# Shaping a nanobody against holo-[acyl-carrier-protein] synthase

Target, a bacterial holo-[acyl-carrier-protein] synthase: MIKSGLSIVETKEIETLKPLEKFFTKSEIEESKRKIQSLAGKLAGKKSFLIAAGINNVDILNKIEIKKRSSGKPYIKINDFSIKKNLEEKCISISISHIEKFAVAFCLIYDKKETGIP

Starting nanobody: QVQLVESGGRLVQTGGSLRLSCAASGDTFSILVTGWFRQAPGKEREFVAAIAWIGGIPYYADSVAGRFTISRDNAKNTVALQMNSLKPEDTAIYYCAALARGRGDRPFFYWGQGTQVTVSS

Folding the sequences together gives this model.
């Protein structure tokens, strides 16, 4: 079974998120240097993951983190034990892009034995 | 490497209906999401609707939810936007857009040239 989620975040929305620590990890805030474009990408990525995972609880946004591999490709680090255990046999693919005043993210969650996923 | 061609924009009366179509060609296996943005005169471009290539889950802006329906036909690589109960506020150039993986797995947006929708009083 392949699950997907799409999130579109207007970059100005970041200005209304207070305190930032409710929505981002300390590492995310430091890495972004509090820039709204970078934070919007991280928020879009995390929201796309919640949608794909079927998680309605947004209070965990600061317990999941968008990180980058050495290639620059984003991935999600899950710091919540329950979610991490429920998804331990799944692959998670996150794509993040920016266009004008929006950050757009798309997440796929699929079994490790799936093939042909982009 | 993805080309998008819109069609169907025209003048319609308030309360009317219109169907837009977007045909994708090129590296269509790389497409993750296809959808629509619009830009009204003097305003910034805004999101309208999108549909995931895998799973087919649609997404709508609040301003069009319940009035517009997005659908896709994978066999024809087309995405359609059915627009009902049109209002003068829906007047805009409608752009088809696709989020696709480019070379090196980096996501990239592709845009069509746009199609004009005009809703008269």
């Amino acid at each position: 079974m392949i699950k997907s989620g799409l999130s579109i975040v207007e970059t100005k929305e970041i200005e209304t998120l207070k305190p930032l620590e409710k929505f981002f990890t300390k590492s995310e805030i430091e890495e972004s240097k509090r820039k709204i474009q970078s934070l919007a990408g991280k928020l879009a990525g995390k929201k796309s993951f919640l949608i794909a995972a079927g998680i309605n609880n947004v209070d965990i946004l600061n317990k999941i983190e968008i990180k980058k591999r050495s290639s620059g490709k984003p991935y999600i680090k899950i710091n919540d034990f329950s979610i991490k255990k429920n998804l331990e046999e799944k692959c998670i693919s996150i794509s993040i892009s920016h266009i004008e005043k929006f950050a757009v993210a798309f997440c796929l969650i699929y079994d490790k034995k799936e093939t042909g996923i982009p | 490497q993805v080309q998008l061609v819109e069609s169907g924009g025209r003048l319609v009366q308030t309360g009317g209906s219109l169907r837009l179509s977007c045909a994708a060609s090129g590296d269509t296996f790389s497409i993750l999401v296809t959808g629509w943005f619009r830009q009204a005169p003097g305003k910034e471009r805004e999101f309208v609707a999108a549909i995931a290539w895998i799973g087919g889950i649609p997404y709508y802006a609040d301003s069009v939810a319940g009035r517009f329906t997005i659908s896709r036909d994978n066999a024809k690589n087309t995405v359609a936007l059915q627009m009902n109960s049109l209002k003068p506020e829906d007047t805009a150039i409608y752009y088809c857009a696709a989020l696709a993986r480019g070379r090196g797995d980096r996501p990239f947006f592709y845009w069509g040239q746009g199609t004009q929708v005009t809703v008269s009083s």

The site lay mainly on the target's strands, where hydrophobic L6, I8, I99, F102, V104 and F106 sat among serines, with charged K73, E100 and K101 nearby. The nanobody met it with all three CDR loops and part of its framework. Residues are numbered sequentially along each chain, without an antibody numbering scheme.

All structures and binding effects described here were computed, and none was measured. Each variant was built from and compared with the template, the best design up to that point.

## Variant 1

Y to W at position 59 and L to Y at position 99 were together predicted to be harmful. In CDR2, Y59 had rested against target G5 and L6 and hydrogen-bonded to the L6 backbone, while L99 in CDR3 had grazed target S97, V104 and F106. The larger rings may have crowded these strands, but the variant could not be placed reliably.

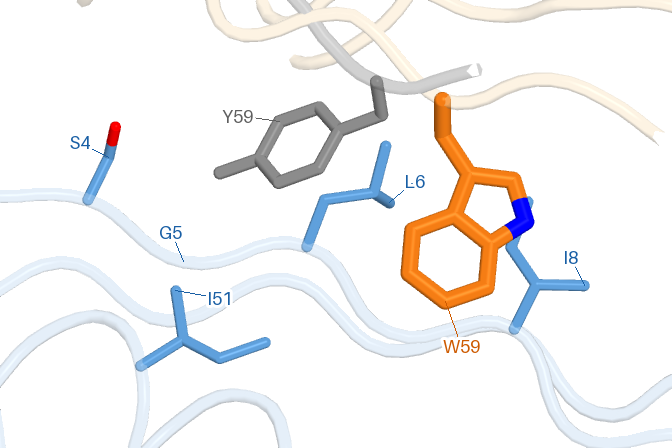
Y to W at position 59 near target G5, L6 and I8, with the old side chain gray, the new one orange and target residues blue. Dashes in these pictures mark polar contacts in a single prediction; the text counts only contacts that most of the models share.

## Variant 2

The next pair, A to P at position 50 and F to D at position 109, was predicted to be harmful. No dependable complex emerged. A50 had only brushed target L6, whereas F109 had covered target S97, I99 and V104. A carboxylate plausibly suited that largely nonpolar patch poorly, though proline could also have distorted the base of CDR2.

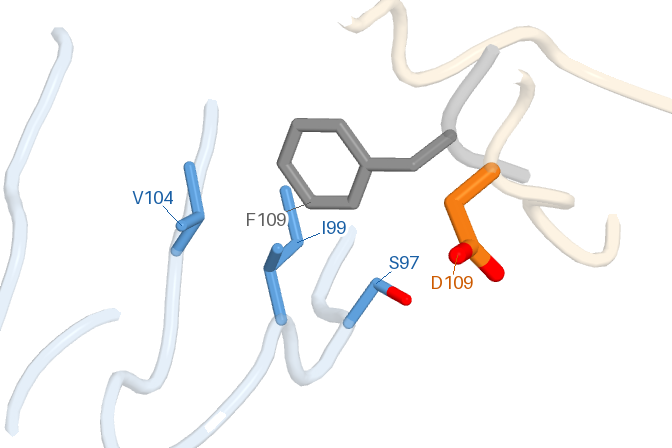
F to D at position 109, with target S97, I99 and V104.

## Variant 3

Combining L to P at position 32 with D to E at position 105 had a harmful predicted effect. L32 in CDR1 had leaned on target F106, and D105 in CDR3 had formed a salt bridge with target K73. Glutamate kept the charge, while proline restricted the backbone, but without a trustworthy pose neither could be assigned the loss.

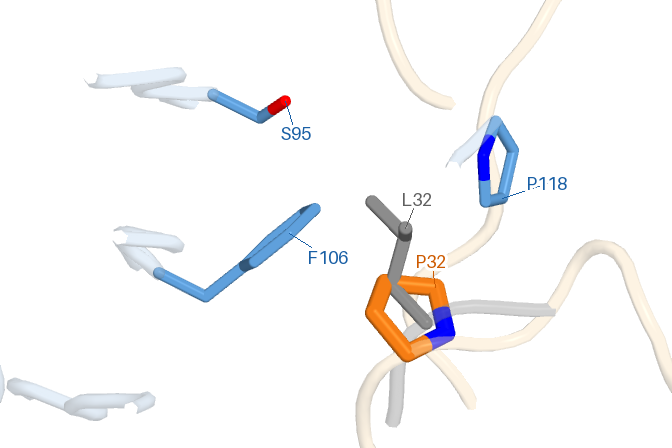
L to P at position 32, with target S95, F106 and P118.

## Variant 4

L to Y at position 32, with R to S at position 101, was predicted to be harmful. R101 had hydrogen-bonded to target S93 while lying near the like charge of target K73. Any relief from removing that charge may have been outweighed by a lost bond or an awkward tyrosine against target F106. The binding geometry remained uncertain.

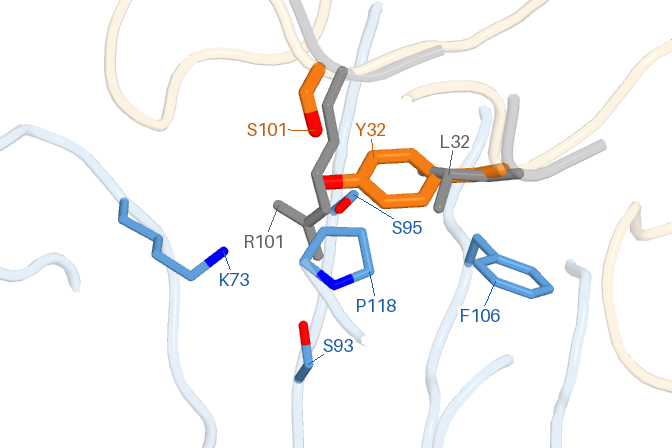
R to S at position 101 and L to Y at position 32, with target K73, S93 and F106.

## Variant 5

A single substitution, L to M at position 99, was predicted to be helpful. Where leucine had only skimmed the surface, methionine settled against target S97 and V104, probably because its unbranched, flexible chain could reach them better.

The interface also shifted elsewhere. Nanobody F47 gained target F102, I54 moved from target I2 to L108, and Y59 exchanged target G5 for S7, losing its hydrogen bond to the L6 backbone. This variant became the template.

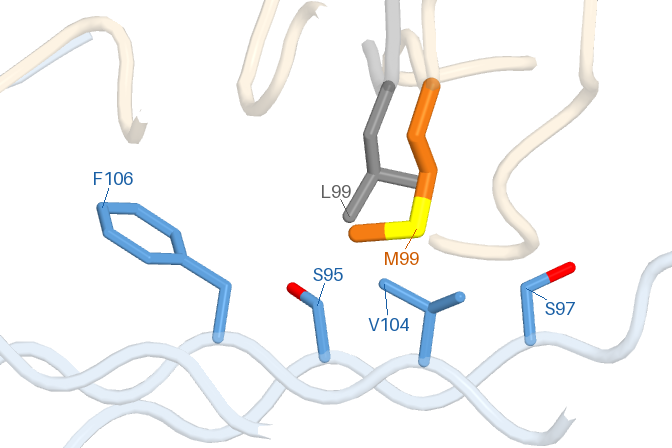
L to M at position 99, with target S95, S97, V104 and F106.

## Variant 6

G to Y at position 55 and I to V at position 57 were predicted to be harmless, leaving binding about level. Glycine had scarcely reached target S4, but tyrosine spread across target I2, S4, F106 and L108. Valine kept isoleucine's contact with S4, and nanobody I54 lost target L108. The added contact brought no net gain, so the template stayed.

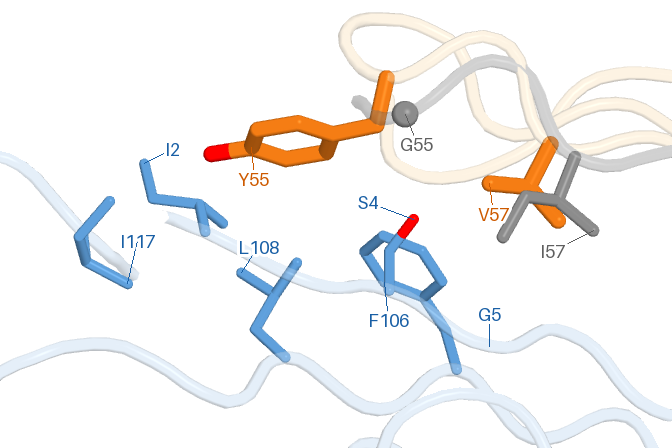
G to Y at position 55 and I to V at position 57, with target I2, S4, F106 and L108.

## Variant 7

Pairing I to F at position 54 with F to P at position 109 was predicted to be very harmful. I54 had contacted target L108 and P118 and made a backbone hydrogen bond to S4, and F109 had spanned target S97, H98, I99 and V104. Disturbing both loops together may explain why no credible pose was found.

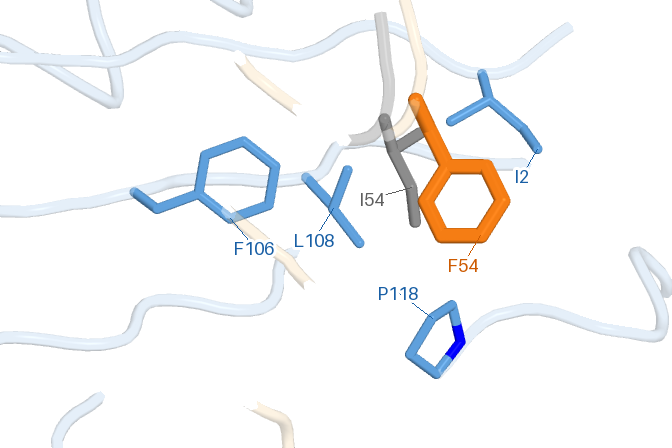
I to F at position 54, with target I2, F106, L108 and P118.

## Variant 8

With I to P at position 57 and A to V at position 100, the predicted effect was helpful. Proline touched target S4 less than isoleucine had, and position 100 made no lasting target contact before or after. Nanobody I54, however, gained target F106. The benefit may have come indirectly through loop shape, although the contacts could not establish this. Both substitutions entered the template.

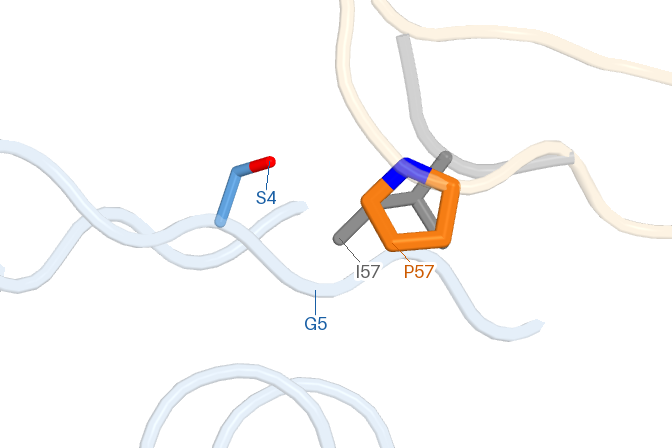
I to P at position 57, with target S4 and G5.

## Variant 9

M to I at position 99 and D to A at position 105 were predicted to be strongly harmful. Isoleucine kept target V104 but lost S97, and alanine lay against target G72 instead of K73. Nanobody P107 and F109 also lost S97, including the backbone hydrogen bond from P107. The shorter side chains appeared to loosen CDR3 from this strand.

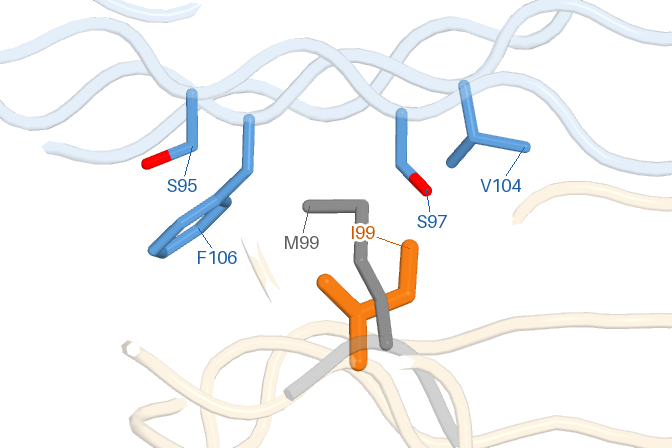
M to I at position 99, with target S95, S97, V104 and F106.

## Variant 10

For M to S at position 99 with D to N at position 105, the prediction was very harmful. Serine hydrogen-bonded to target S97 but gave up methionine's packing, and neutral asparagine kept only a faint contact with target K73. Nanobody P107 lost its backbone bond to S97, and F109 lost target H98. One new hydrogen bond apparently could not compensate.

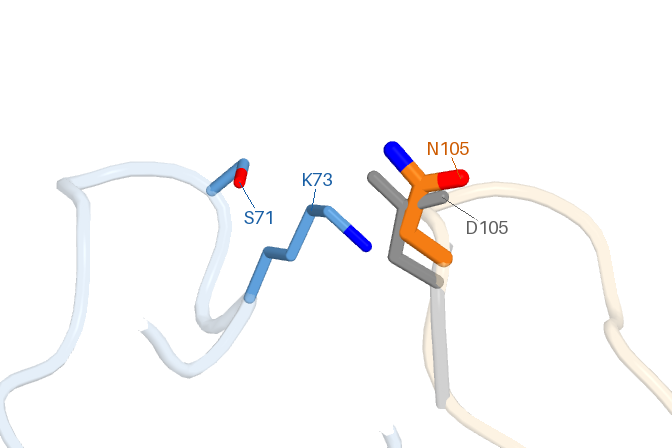
D to N at position 105, with target S71 and K73.

## Variant 11

R to K at position 101 was predicted to be harmless, with no real change. In this template R101 no longer had a persistent target contact, and lysine made none either, which probably explains the tolerance. Framework F37 lost target I99 without evident cost. The template was retained.

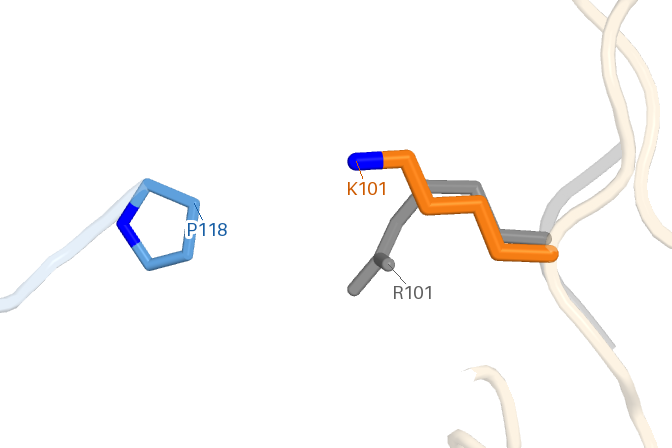
R to K at position 101, with target P118.

## Variant 12

Two CDR3 substitutions, P to S at position 107 and F to P at position 109, were predicted to be harmful. P107 had lain along target I96 and S97 with a backbone hydrogen bond to S97, whereas serine only brushed that strand. Proline at 109 kept target I99 but lost S97, H98 and V104, consistent with a need for a broad side chain there.

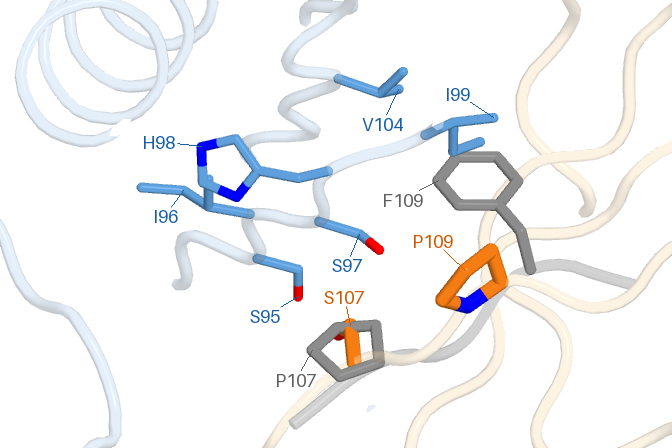
F to P at position 109 and P to S at position 107, with target I96, S97, H98, I99 and V104.

## Variant 13

In CDR2, I to A at position 51 and G to V at position 55 were predicted to be harmful. Position 51 touched target L6 only lightly either way, and V55 gained a backbone hydrogen bond to target S4. These contacts did not explain the loss, which might reflect weaker packing within the nanobody.

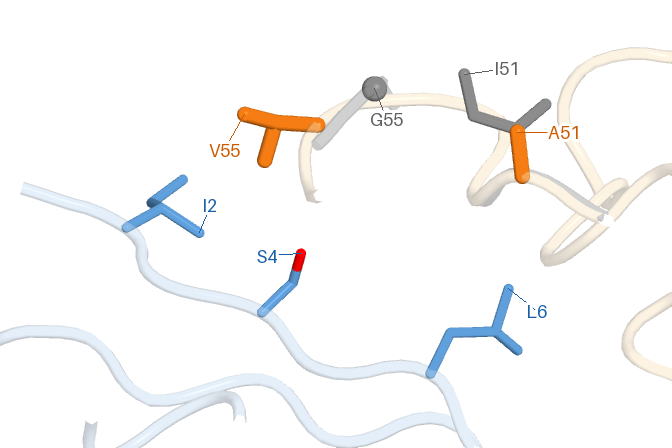
G to V at position 55 and I to A at position 51, with target I2, S4 and L6.

## Variant 14

On its own, A to I at position 50 was predicted to be harmless but no improvement. Isoleucine pressed against target L6 and I8, which alanine had hardly reached. Meanwhile nanobody Y59 lost target L6 and S7 and the hydrogen bond it had by then formed to the I8 backbone. The neighbours seemed to compete for one strand, and A50 was kept.

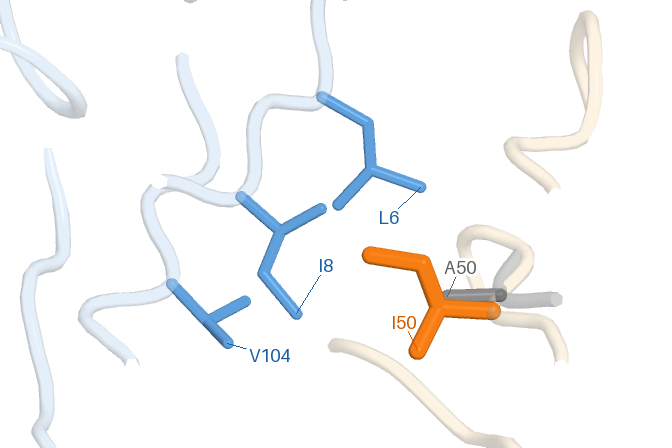
A to I at position 50, with target L6, I8 and V104.

## Variant 15

G to Y at position 104 was predicted to be harmless, making little difference. Neither residue engaged the target consistently, so the ring probably found room away from the interface. Neighbouring D105 regained a salt bridge with target K73 without a net benefit, and the template was unchanged.

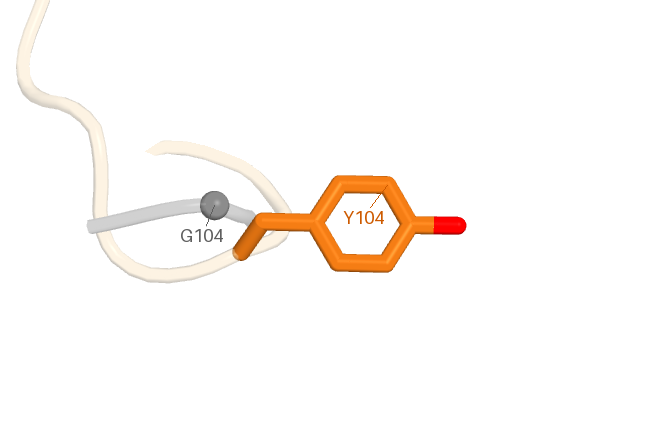
G to Y at position 104, with no target residue close enough to be drawn.

## Variant 16

G to H at position 55, combined with M to I at position 99, was predicted to be severely harmful. The model gave no reliable placement. G55 had grazed target S4, and M99 had rested on target S97 and V104. Since position 55 had accepted a ring in variant 6, isoleucine was the likelier cause, though it was never tested alone.

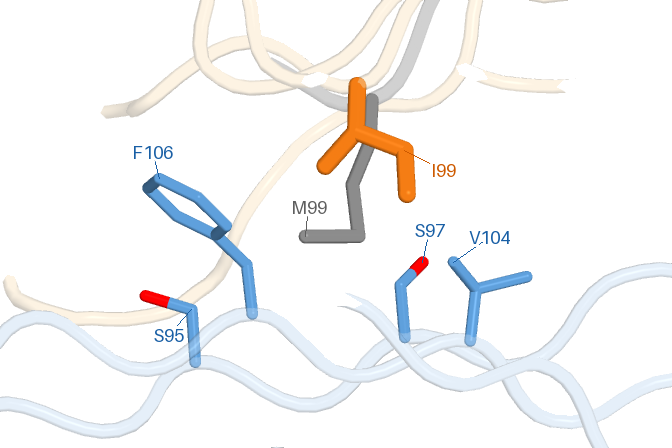
M to I at position 99, with target S95, S97, V104 and F106.

## Variant 17

W to R at position 53 and D to E at position 105 were predicted to be helpful. Tryptophan had made no sustained target contact, and arginine just reached target P118. Glutamate kept its negative charge beside target K73 and extended to G72, plausibly through its greater length.

In CDR2, I54 and G56 gained backbone hydrogen bonds to target S4 and P57 met target I51, while I54 lost target F106. Neither substitution could be credited separately, and both joined the template.

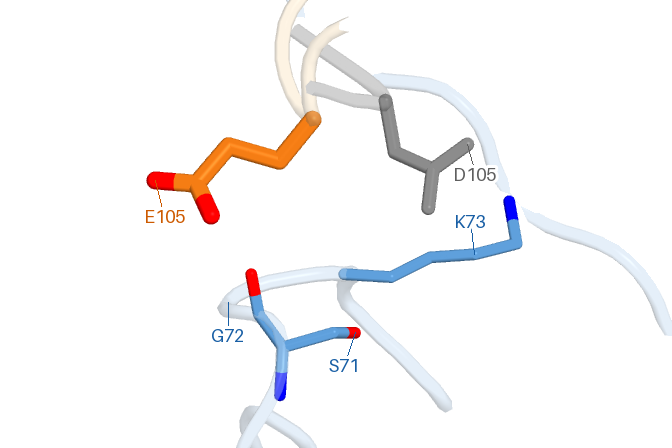
D to E at position 105, with target S71, G72 and K73.

## Variant 18

A strongly harmful effect was predicted for V to S at position 33 with R to T at position 106. V33 had bridged target L6 and F106, but serine kept only L6. Position 106 stayed in marginal contact with target I96 and S97. Nanobody M99 slid from target S97 to S95 and F109 lost target H98, although R101 gained packing and a hydrogen bond with target P118. A polar group probably suited the hydrophobic surface beneath position 33 poorly.

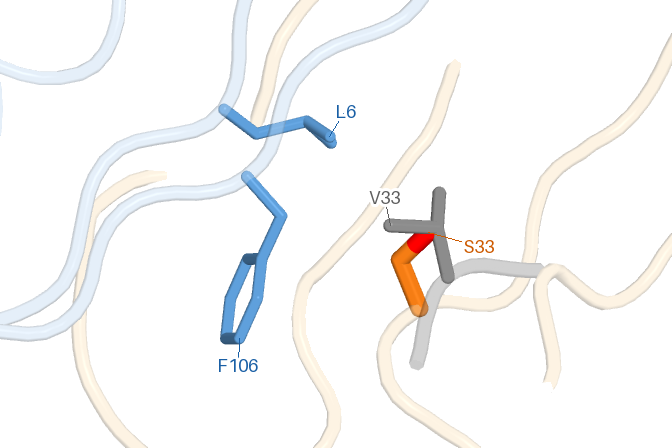
V to S at position 33, with target L6 and F106.

## Variant 19

A to Q at position 50 and Y to W at position 59 were predicted to be very harmful. Y59 had lain along target L6, S7 and I8, hydrogen-bonded to the I8 backbone, with A50 lightly touching L6 and I8. Enlarging both may have overfilled this space, and tryptophan lacks tyrosine's hydroxyl, but no convincing pose was available to confirm either idea.

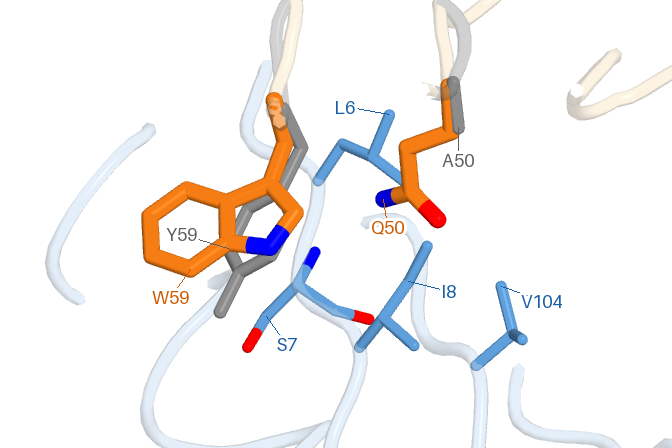
Y to W at position 59 and A to Q at position 50, laid onto the template's pose, with target L6, S7, I8 and V104.

## The final design and the target's preferences

The best design overall was variant 17: QVQLVESGGRLVQTGGSLRLSCAASGDTFSILVTGWFRQAPGKEREFVAAIARIGGPPYYADSVAGRFTISRDNAKNTVALQMNSLKPEDTAIYYCAAMVRGRGERPFFYWGQGTQVTVSS

It carried W to R at position 53, I to P at position 57, L to M at position 99, A to V at position 100 and D to E at position 105. It was predicted to bind far better than the starting nanobody, with moderate confidence in the modelled interface.

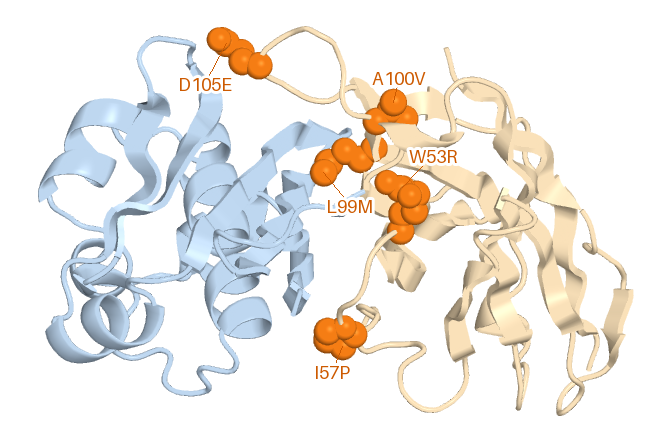
The final complex, with the target pale blue, the nanobody pale orange and side chains that differ from the start as orange spheres.

The predictions favored nonpolar cover over the target's strands. Methionine at nanobody position 99, against target S97 and V104, was the only gain traced to a single substitution. Beside it, the favored arrangement kept aromatic F109 across target S97 to I99 and V104, with P107 bonded through its backbone to S97. Aliphatic L32 and V33 covered target F106, and Y59 ran along target L6 to I8 with small A50 nearby.

Around this core, the preferred design had CDR2 backbone bonds to target S4 and an acidic residue at 105 beside target K73. Framework F37, F47 and W111 covered target I8, I99 and F102, while E44 and R45 paired with target K101 and E100, although these framework positions were never varied.

The predictions disfavored variants with isoleucine, serine or tyrosine at 99, aspartate or proline at 109, tryptophan at 59, serine at 33 or 107, proline or tyrosine at 32, or a neutral residue at 105. Each of these warnings came from paired substitutions, so individual blame remained uncertain. Extra bulk at 50 or 55 brought no predicted gain, even when it added contacts, so new packing was best weighed against what it displaced.